# Nanobody substitutions at the ThiS interface

The surface covered on the sulfur carrier protein ThiS was a largely hydrophobic patch of strands and loops, bordered by short helical stretches. The binder was a nanobody (VHH), and both chains are numbered sequentially, without an antibody numbering scheme.

Target sequence: MNHALPPDPPRATVTLGGEPHPLLPGDTLAALLQRLGHAPEAVATAVNGAFVARALRDSHVLRDGDQVHCFKPIVGG

Starting nanobody: DVQLVESGGGLVHPGGSLRLSCAASGRTSSIFAMGWFRQAPGKDREFVAAIFVGGGGTYYADSVQGRFTISRDNDKNSVYLQMNSLKPEDTAVYYCAAELDDSEVSESGRAVYWGRGTQVTVSS

Predicted complex (target, then binder):
Amino acid sequence: MNHALPPDPPRATVTLGGEPHPLLPGDTLAALLQRLGHAPEAVATAVNGAFVARALRDSHVLRDGDQVHCFKPIVGG
Amino acid sequence: DVQLVESGGGLVHPGGSLRLSCAASGRTSSIFAMGWFRQAPGKDREFVAAIFVGGGGTYYADSVQGRFTISRDNDKNSVYLQMNSLKPEDTAVYYCAAELDDSEVSESGRAVYWGRGTQVTVSS
């Protein structure tokens, strides 16, 4: 524990729907979605102007500055 | 294998409208979602709009929300992008893309297919 107060180290972030969101070291797209509570089979995703297929999310490592879009189905209306 | 062919691009004045079409052929029953992406000169490609093929809705980038509408033809594997109130910053090559269902990805590693793109130019 190197700090008594919240440290100021640069933190990697992505944008999620246009808003900054912190990354954990080694975050994959799958890990981010799980942390957000999204049902992985029900959403589609894009990172930096490309779809990322559901089967590839576990191997897609996110980096500082990535632009992430998560497309959730609209239920009801 | 899926093939995507875009059409409907062109030159239009600010405030004008264009309708882009994307026709999908091949293994179209394997498609999970379709969408539009765009790349302006000197910039990275960015997300514009997406639609779920099996129902569930549509999604838009903030920059186009309220001006662009993505829709899908129930009888054909075609997706449309109605672009209204066009601005010079909408100038780009617009690409159609399709994401396949997980079962179609596991062996080949190819899960996403792209069209060739169609140019949209908004200029006075």

At the start, the nanobody's framework and CDR3 met target Phe51, its framework and CDR2 met target Phe71, and CDR3 aspartates paired with target Arg54. All structures and binding effects here came from computation, not experiment. Each candidate was built from and compared with the reference, meaning the best design up to that point.

## 1. E99D

Binder Glu99, in CDR3, lay against target Phe51 and Ala53 and hydrogen bonded to the backbone of target Arg54. Introducing E99D gave tighter predicted binding, and this candidate became the reference.

Asp99 kept only the Phe51 contact. Binder Val112 gained target Ala53, while binder Phe32 lost target Arg54 and binder Asp102 lost its hydrogen bond to the target Ala55 backbone. The shorter acid may have let CDR3 settle differently, but the contacts did not explain the gain.

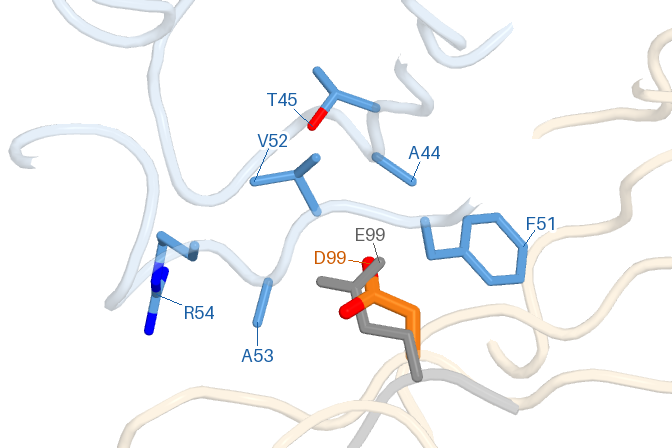
E99D near target Phe51, Ala53 and Arg54, with the old side chain gray, the new one orange and target residues blue. Only one of the repeated predictions is pictured each time, with dashes for its possible hydrogen bonds; only those that persist from model to model count as bonds in the text.

## 2. M34E/D102Y

Binder Met34, in CDR1, grazed target Phe51, and binder Asp102, in CDR3, lightly touched target Arg54 and Ala55. Predicted binding deteriorated sharply against the reference.

The candidate could not be placed reliably on ThiS. Position 34 usually points into the nanobody core, where a charge would be costly, but neither substitution was tested alone.

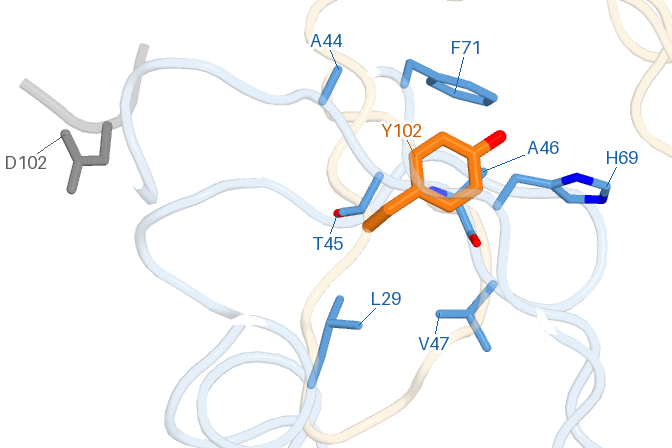
D102Y overlaid on the reference pose, with target Ala44, Ala46, His69 and Phe71 among the residues drawn.

## 3. G35A/F52L

Binder Gly35, in CDR1, only brushed target Phe51, while binder Phe52, in CDR2, rested on target Val43, Ala44, Phe71, Lys72 and Pro73. Applied to this binder, the pair was predicted to be strongly detrimental.

No dependable complex emerged. Added bulk at 35 or reduced coverage at 52 could have been responsible in this setting.

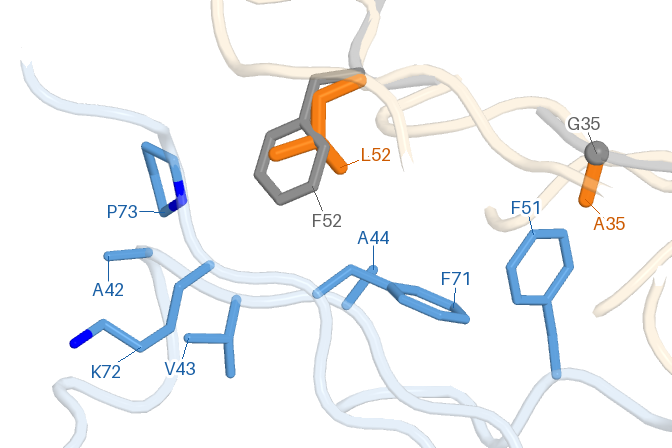
G35A/F52L overlaid on the reference pose, near target Val43, Phe51, Phe71 and Pro73.

## 4. D99E/D102E

Binder Asp99 sat against target Phe51, and binder Asp102 skimmed target Arg54 and Ala55. Lengthening both acids amounted to a large downgrade in predicted binding.

The binding mode became uncertain. Since Glu99 merely restored the starting residue, suspicion fell on Glu102, although keeping both charges was evidently not enough in any case.

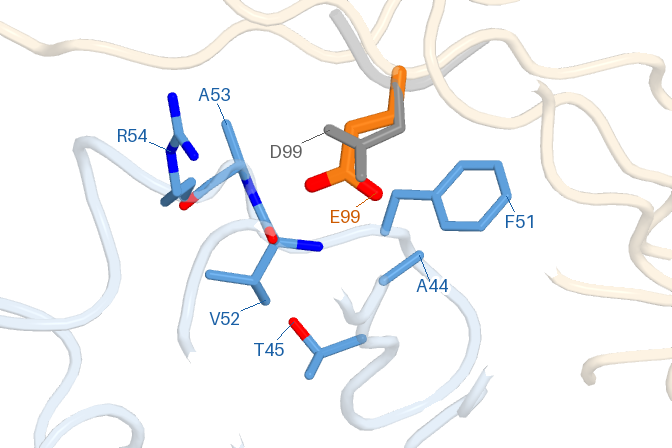
D99E overlaid on the reference pose, beside target Phe51, Ala53 and Arg54.

## 5. G35Q/A111I

Binder Gly35 had marginal contact with target Phe51, as did binder Ala111, in CDR3, with target Ala53. With both enlarged, the model showed much looser binding.

It found no convincing arrangement of the chains. A long polar glutamine seemed poorly suited to the space beside an aromatic ring, though the branched isoleucine may also have interfered.

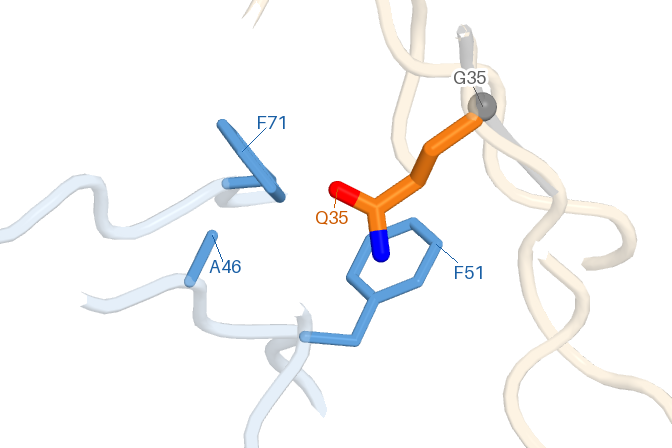
G35Q overlaid on the reference pose, near target Ala46, Phe51 and Phe71.

## 6. G56W/V112Y

Binder Gly56, in CDR2, shared a main-chain hydrogen bond with target Ile74, and binder Val112, in CDR3, contacted target Phe51 and Ala53. Computed binding fell far below the reference.

No trustworthy contacts could be read. Tryptophan may have restricted a turn that relied on glycine's flexibility, or tyrosine may have been too large for valine's place.

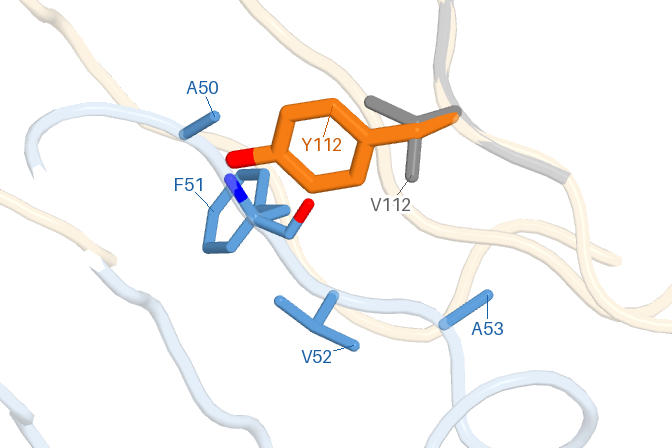
V112Y overlaid on the reference pose, beside target Ala50, Phe51 and Ala53.

## 7. A97P

Binder Ala97, at the base of CDR3, pressed against target Phe51. Proline here was predicted to be highly detrimental to binding.

The nanobody no longer had a well-defined position on ThiS. Proline lacks a backbone amide hydrogen and constrains the chain, so it probably disturbed the strand leading into CDR3.

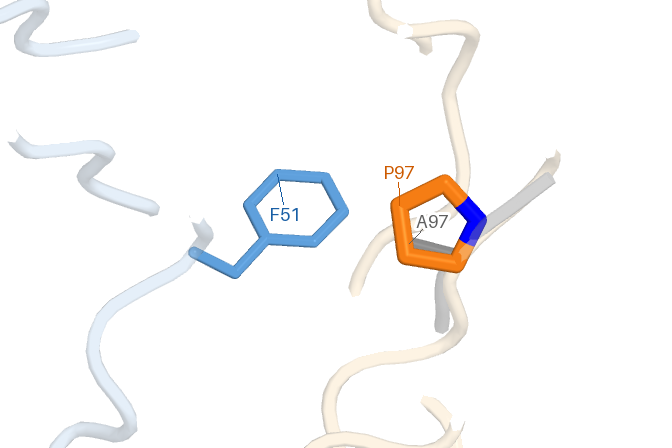
A97P overlaid on the reference pose, next to target Phe51.

## 8. F32L/A111E

Binder Phe32, in CDR1, covered target Val43 and Ala44, while binder Ala111 just reached target Ala53. The pair was a major downgrade to modelled binding.

The predicted complex was unreliable. Leucine offered less hydrophobic surface than the ring, and glutamate put a charge near a nonpolar residue, but their effects could not be separated.

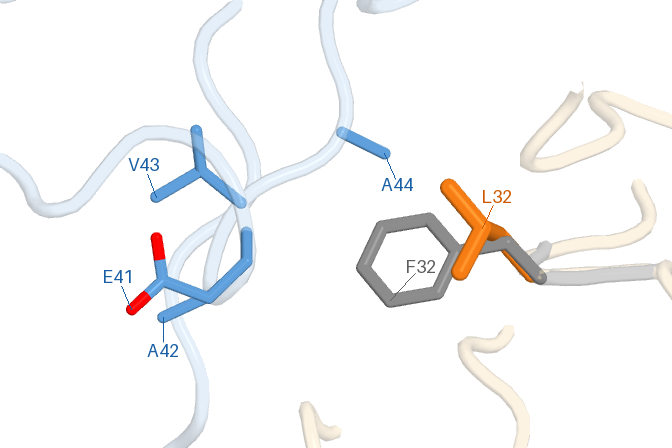
F32L overlaid on the reference pose, near target Ala42, Val43 and Ala44.

## 9. D99E/D102F

Binder Asp99 contacted target Phe51, and binder Asp102 lay at the fringe of target Arg54 and Ala55. Introducing the pair gave far weaker predicted binding.

No pose could be trusted. Phenylalanine removed a negative charge near the arginine, and perhaps its ring found no compensating fit in this background. The return to Glu99 may have contributed too.

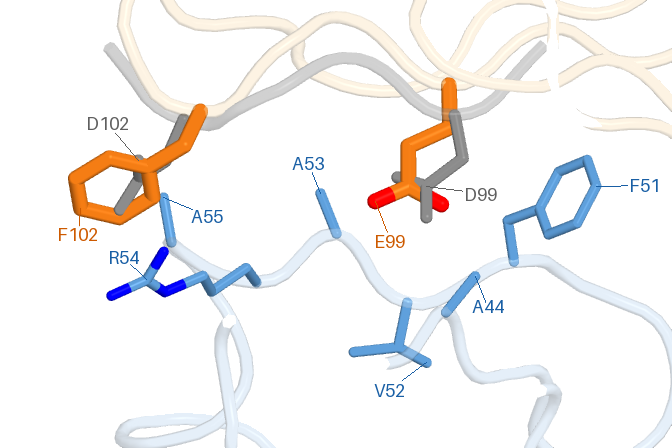
D99E/D102F with target Phe51, Ala53, Arg54 and Ala55.

## 10. A50G

Binder Ala50, in CDR2, set its methyl group against target Phe71. Without that group, predicted binding deteriorated steeply relative to the reference.

The placement on ThiS became doubtful. With the neighbouring binder residues unchanged, glycine may have left an unfilled gap beside the target ring.

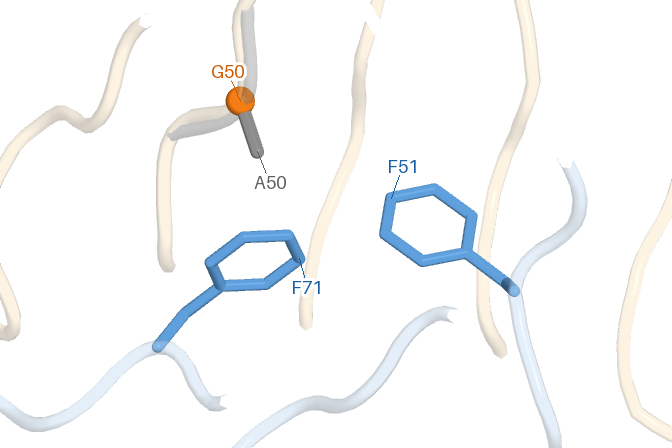
A50G overlaid on the reference pose, near target Phe51 and Phe71.

## 11. M34W/D102E

Binder Met34 made slight contact with target Phe51, and binder Asp102 with target Arg54 and Ala55. Together, the substitutions were expected to harm binding severely.

The model gave no credible interface. Tryptophan may have overfilled the nanobody core. Glu102 had also appeared in candidate 4, but again it came with another change.

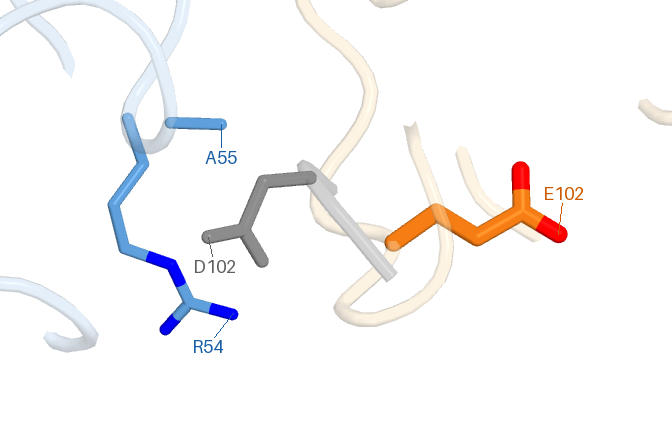
D102E beside target Arg54 and Ala55.

## 12. G35A

Binder Gly35, at the edge of target Phe51, was now changed alone. The added methyl group was a large downgrade to predicted binding.

The complex was again poorly defined. There seemed to be little spare room while binder Ala50 and Phe52 were in place, and G35A could have accounted for the result of candidate 3 without F52L.

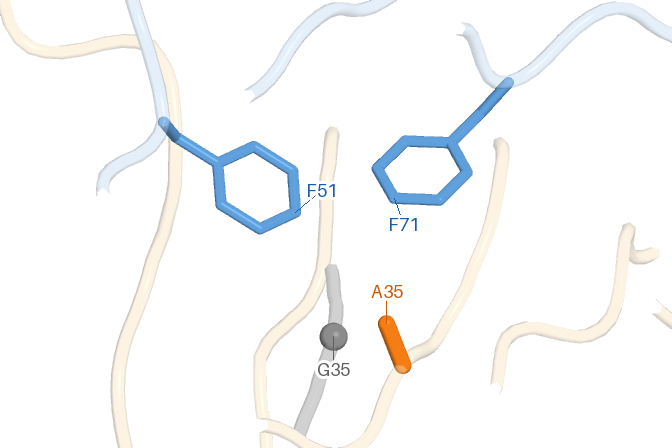
G35A near target Phe51 and Phe71.

## 13. G57K/L100P

Binder Gly57, in CDR2, grazed target Ile74, and binder Leu100, in CDR3, had no consistent contact with ThiS. With both replaced, computed binding was much looser.

No reliable binding geometry remained. Losing a glycine or gaining a proline can reshape a loop, so either could have acted indirectly.

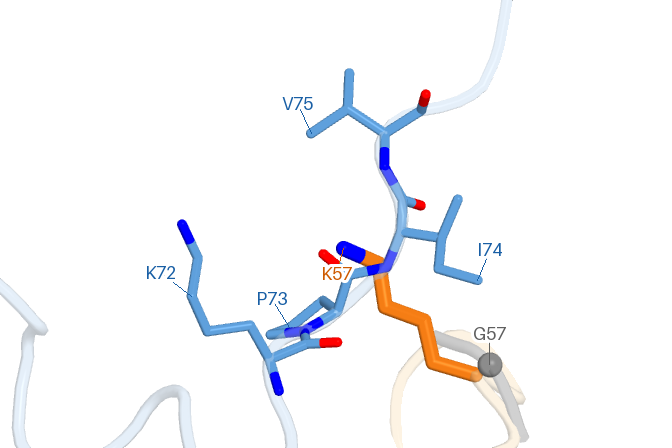
G57K overlaid on the reference pose, near target Lys72, Pro73, Ile74 and Val75.

## 14. A50G/F52L

Binder Ala50 rested on target Phe71, and binder Phe52 spanned target Val43, Ala44, Phe71, Lys72 and Pro73. With both CDR2 residues made smaller, predicted binding improved, and the candidate became the reference.

Gly50 only brushed Phe71, while Leu52 held Phe71, Lys72 and Pro73 but released Val43 and Ala44. Binder Phe32 gained target Ala42, binder Ala33 gained target Phe51, and binder Arg45 packed against target Gly49. The hydrogen bond from binder Gly56 to target Ile74 disappeared, as did the contact of binder Val112 with target Ala53.

A50G alone had fared badly, so its effect depended on position 52. Shrinking both may have let the target settle closer to CDR1, though F52L was never tested alone.

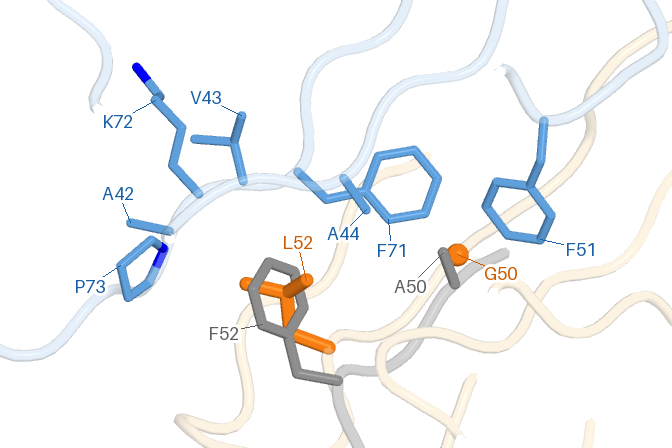
A50G/F52L with target Val43, Ala44, Phe51, Phe71, Lys72 and Pro73.

## 15. A97P

Binder Ala97 still lay against target Phe51 in the new reference. Applied here, proline was predicted to be very damaging to binding.

As in candidate 7, the pose was uncertain. The same result in both backgrounds suggested a backbone problem that the CDR2 changes could not relieve.

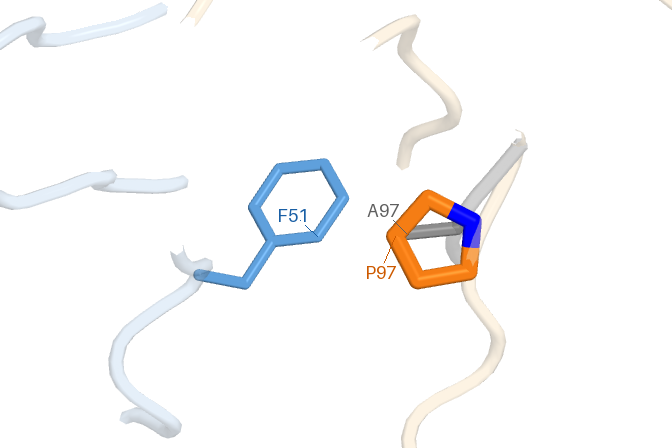
A97P overlaid on the reference pose, beside target Phe51.

## 16. G35A/D102Y

Binder Gly35 lightly touched target Phe51, and binder Asp102 by now packed against target Arg54 and formed a salt bridge with it. The pair was an upgrade to predicted binding and was carried forward as the reference.

Ala35 contacted both target Phe51 and Phe71, and binder Ala33 also reached Phe71. Tyr102 lay against target Arg54 and Ala55, while the salt bridges from binder positions 101 and 102 were both lost.

The methyl at 35 plausibly used room freed at position 50, which would explain its poor showing whenever Ala50 was present. Tyrosine can lie along an arginine side chain and may have made up for the lost charge pairing. Neither substitution could be credited separately.

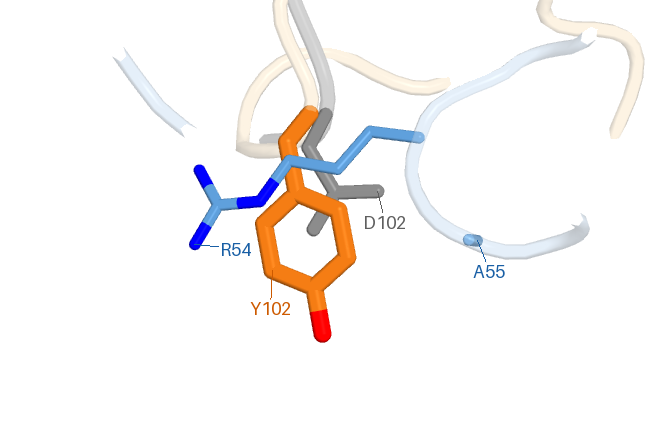
D102Y beside target Arg54 and Ala55.

## 17. D99E

Binder Asp99 contacted only target Phe51. On reintroducing glutamate, predicted binding held about steady, and the reference was kept.

Glu99 regained target Ala53 and the hydrogen bond to the target Arg54 backbone, while binder Phe32 lost target Ala42. These changes may have offset each other, and the earlier advantage of aspartate appeared to depend on its surroundings.

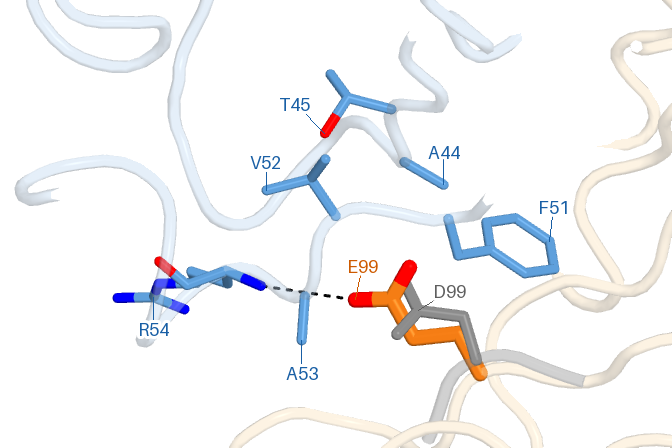
D99E near target Phe51, Ala53 and Arg54.

## The resulting design and what ThiS favored

The best design was candidate 16, carrying G35A/A50G/F52L/E99D/D102Y. Its predicted binding was far better than that of the starting nanobody, and its interface was modelled with confidence.

Final sequence: DVQLVESGGGLVHPGGSLRLSCAASGRTSSIFAMAWFRQAPGKDREFVAGILVGGGGTYYADSVQGRFTISRDNDKNSVYLQMNSLKPEDTAVYYCAADLDYSEVSESGRAVYWGRGTQVTVSS

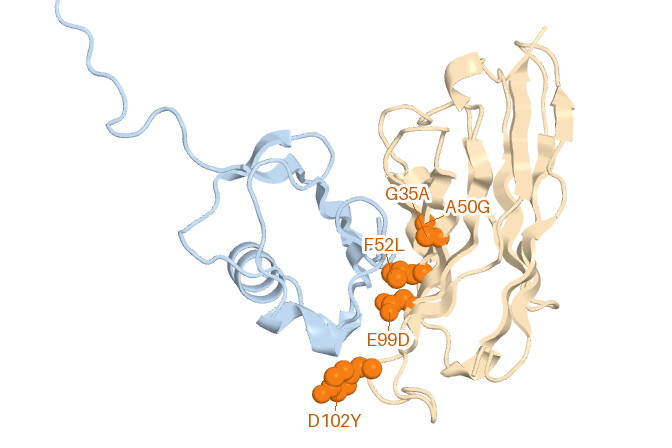
The whole final complex, with the target pale blue, the binder pale orange and side chains that differ from the start as orange spheres.

The predictions favored close, mostly nonpolar packing around target Phe51 and Phe71. Small binder residues Ala33 and Ala35 touched both rings. Binder Phe37, Ala97, Val112 and Asp99 completed the Phe51 site, with either acid serving at 99 in the final background. Binder Phe47, Leu52 and Tyr59 surrounded Phe71.

At the rim, the favored design had aromatic binder residues: Phe32 on target Ala42 to Ala44, Tyr102 on target Arg54 and Ala55, and Trp114 on target Ala50. Binder Arg45 and Tyr59 hydrogen bonded to the backbones of target Gly49 and Gly17, respectively. The framework contacts were never varied, so their importance remained untested, while the salt bridges to Arg54 appeared dispensable.

The predictions argued against proline at binder position 97 and, less firmly because the changes came in pairs, against bulky or charged replacements at 34, 35, 56, 57, 111 and 112. Above all, they favored treating binder positions 35, 50 and 52 as a unit: Gly50 was favorable only alongside Leu52, and Ala35 only once both were in place.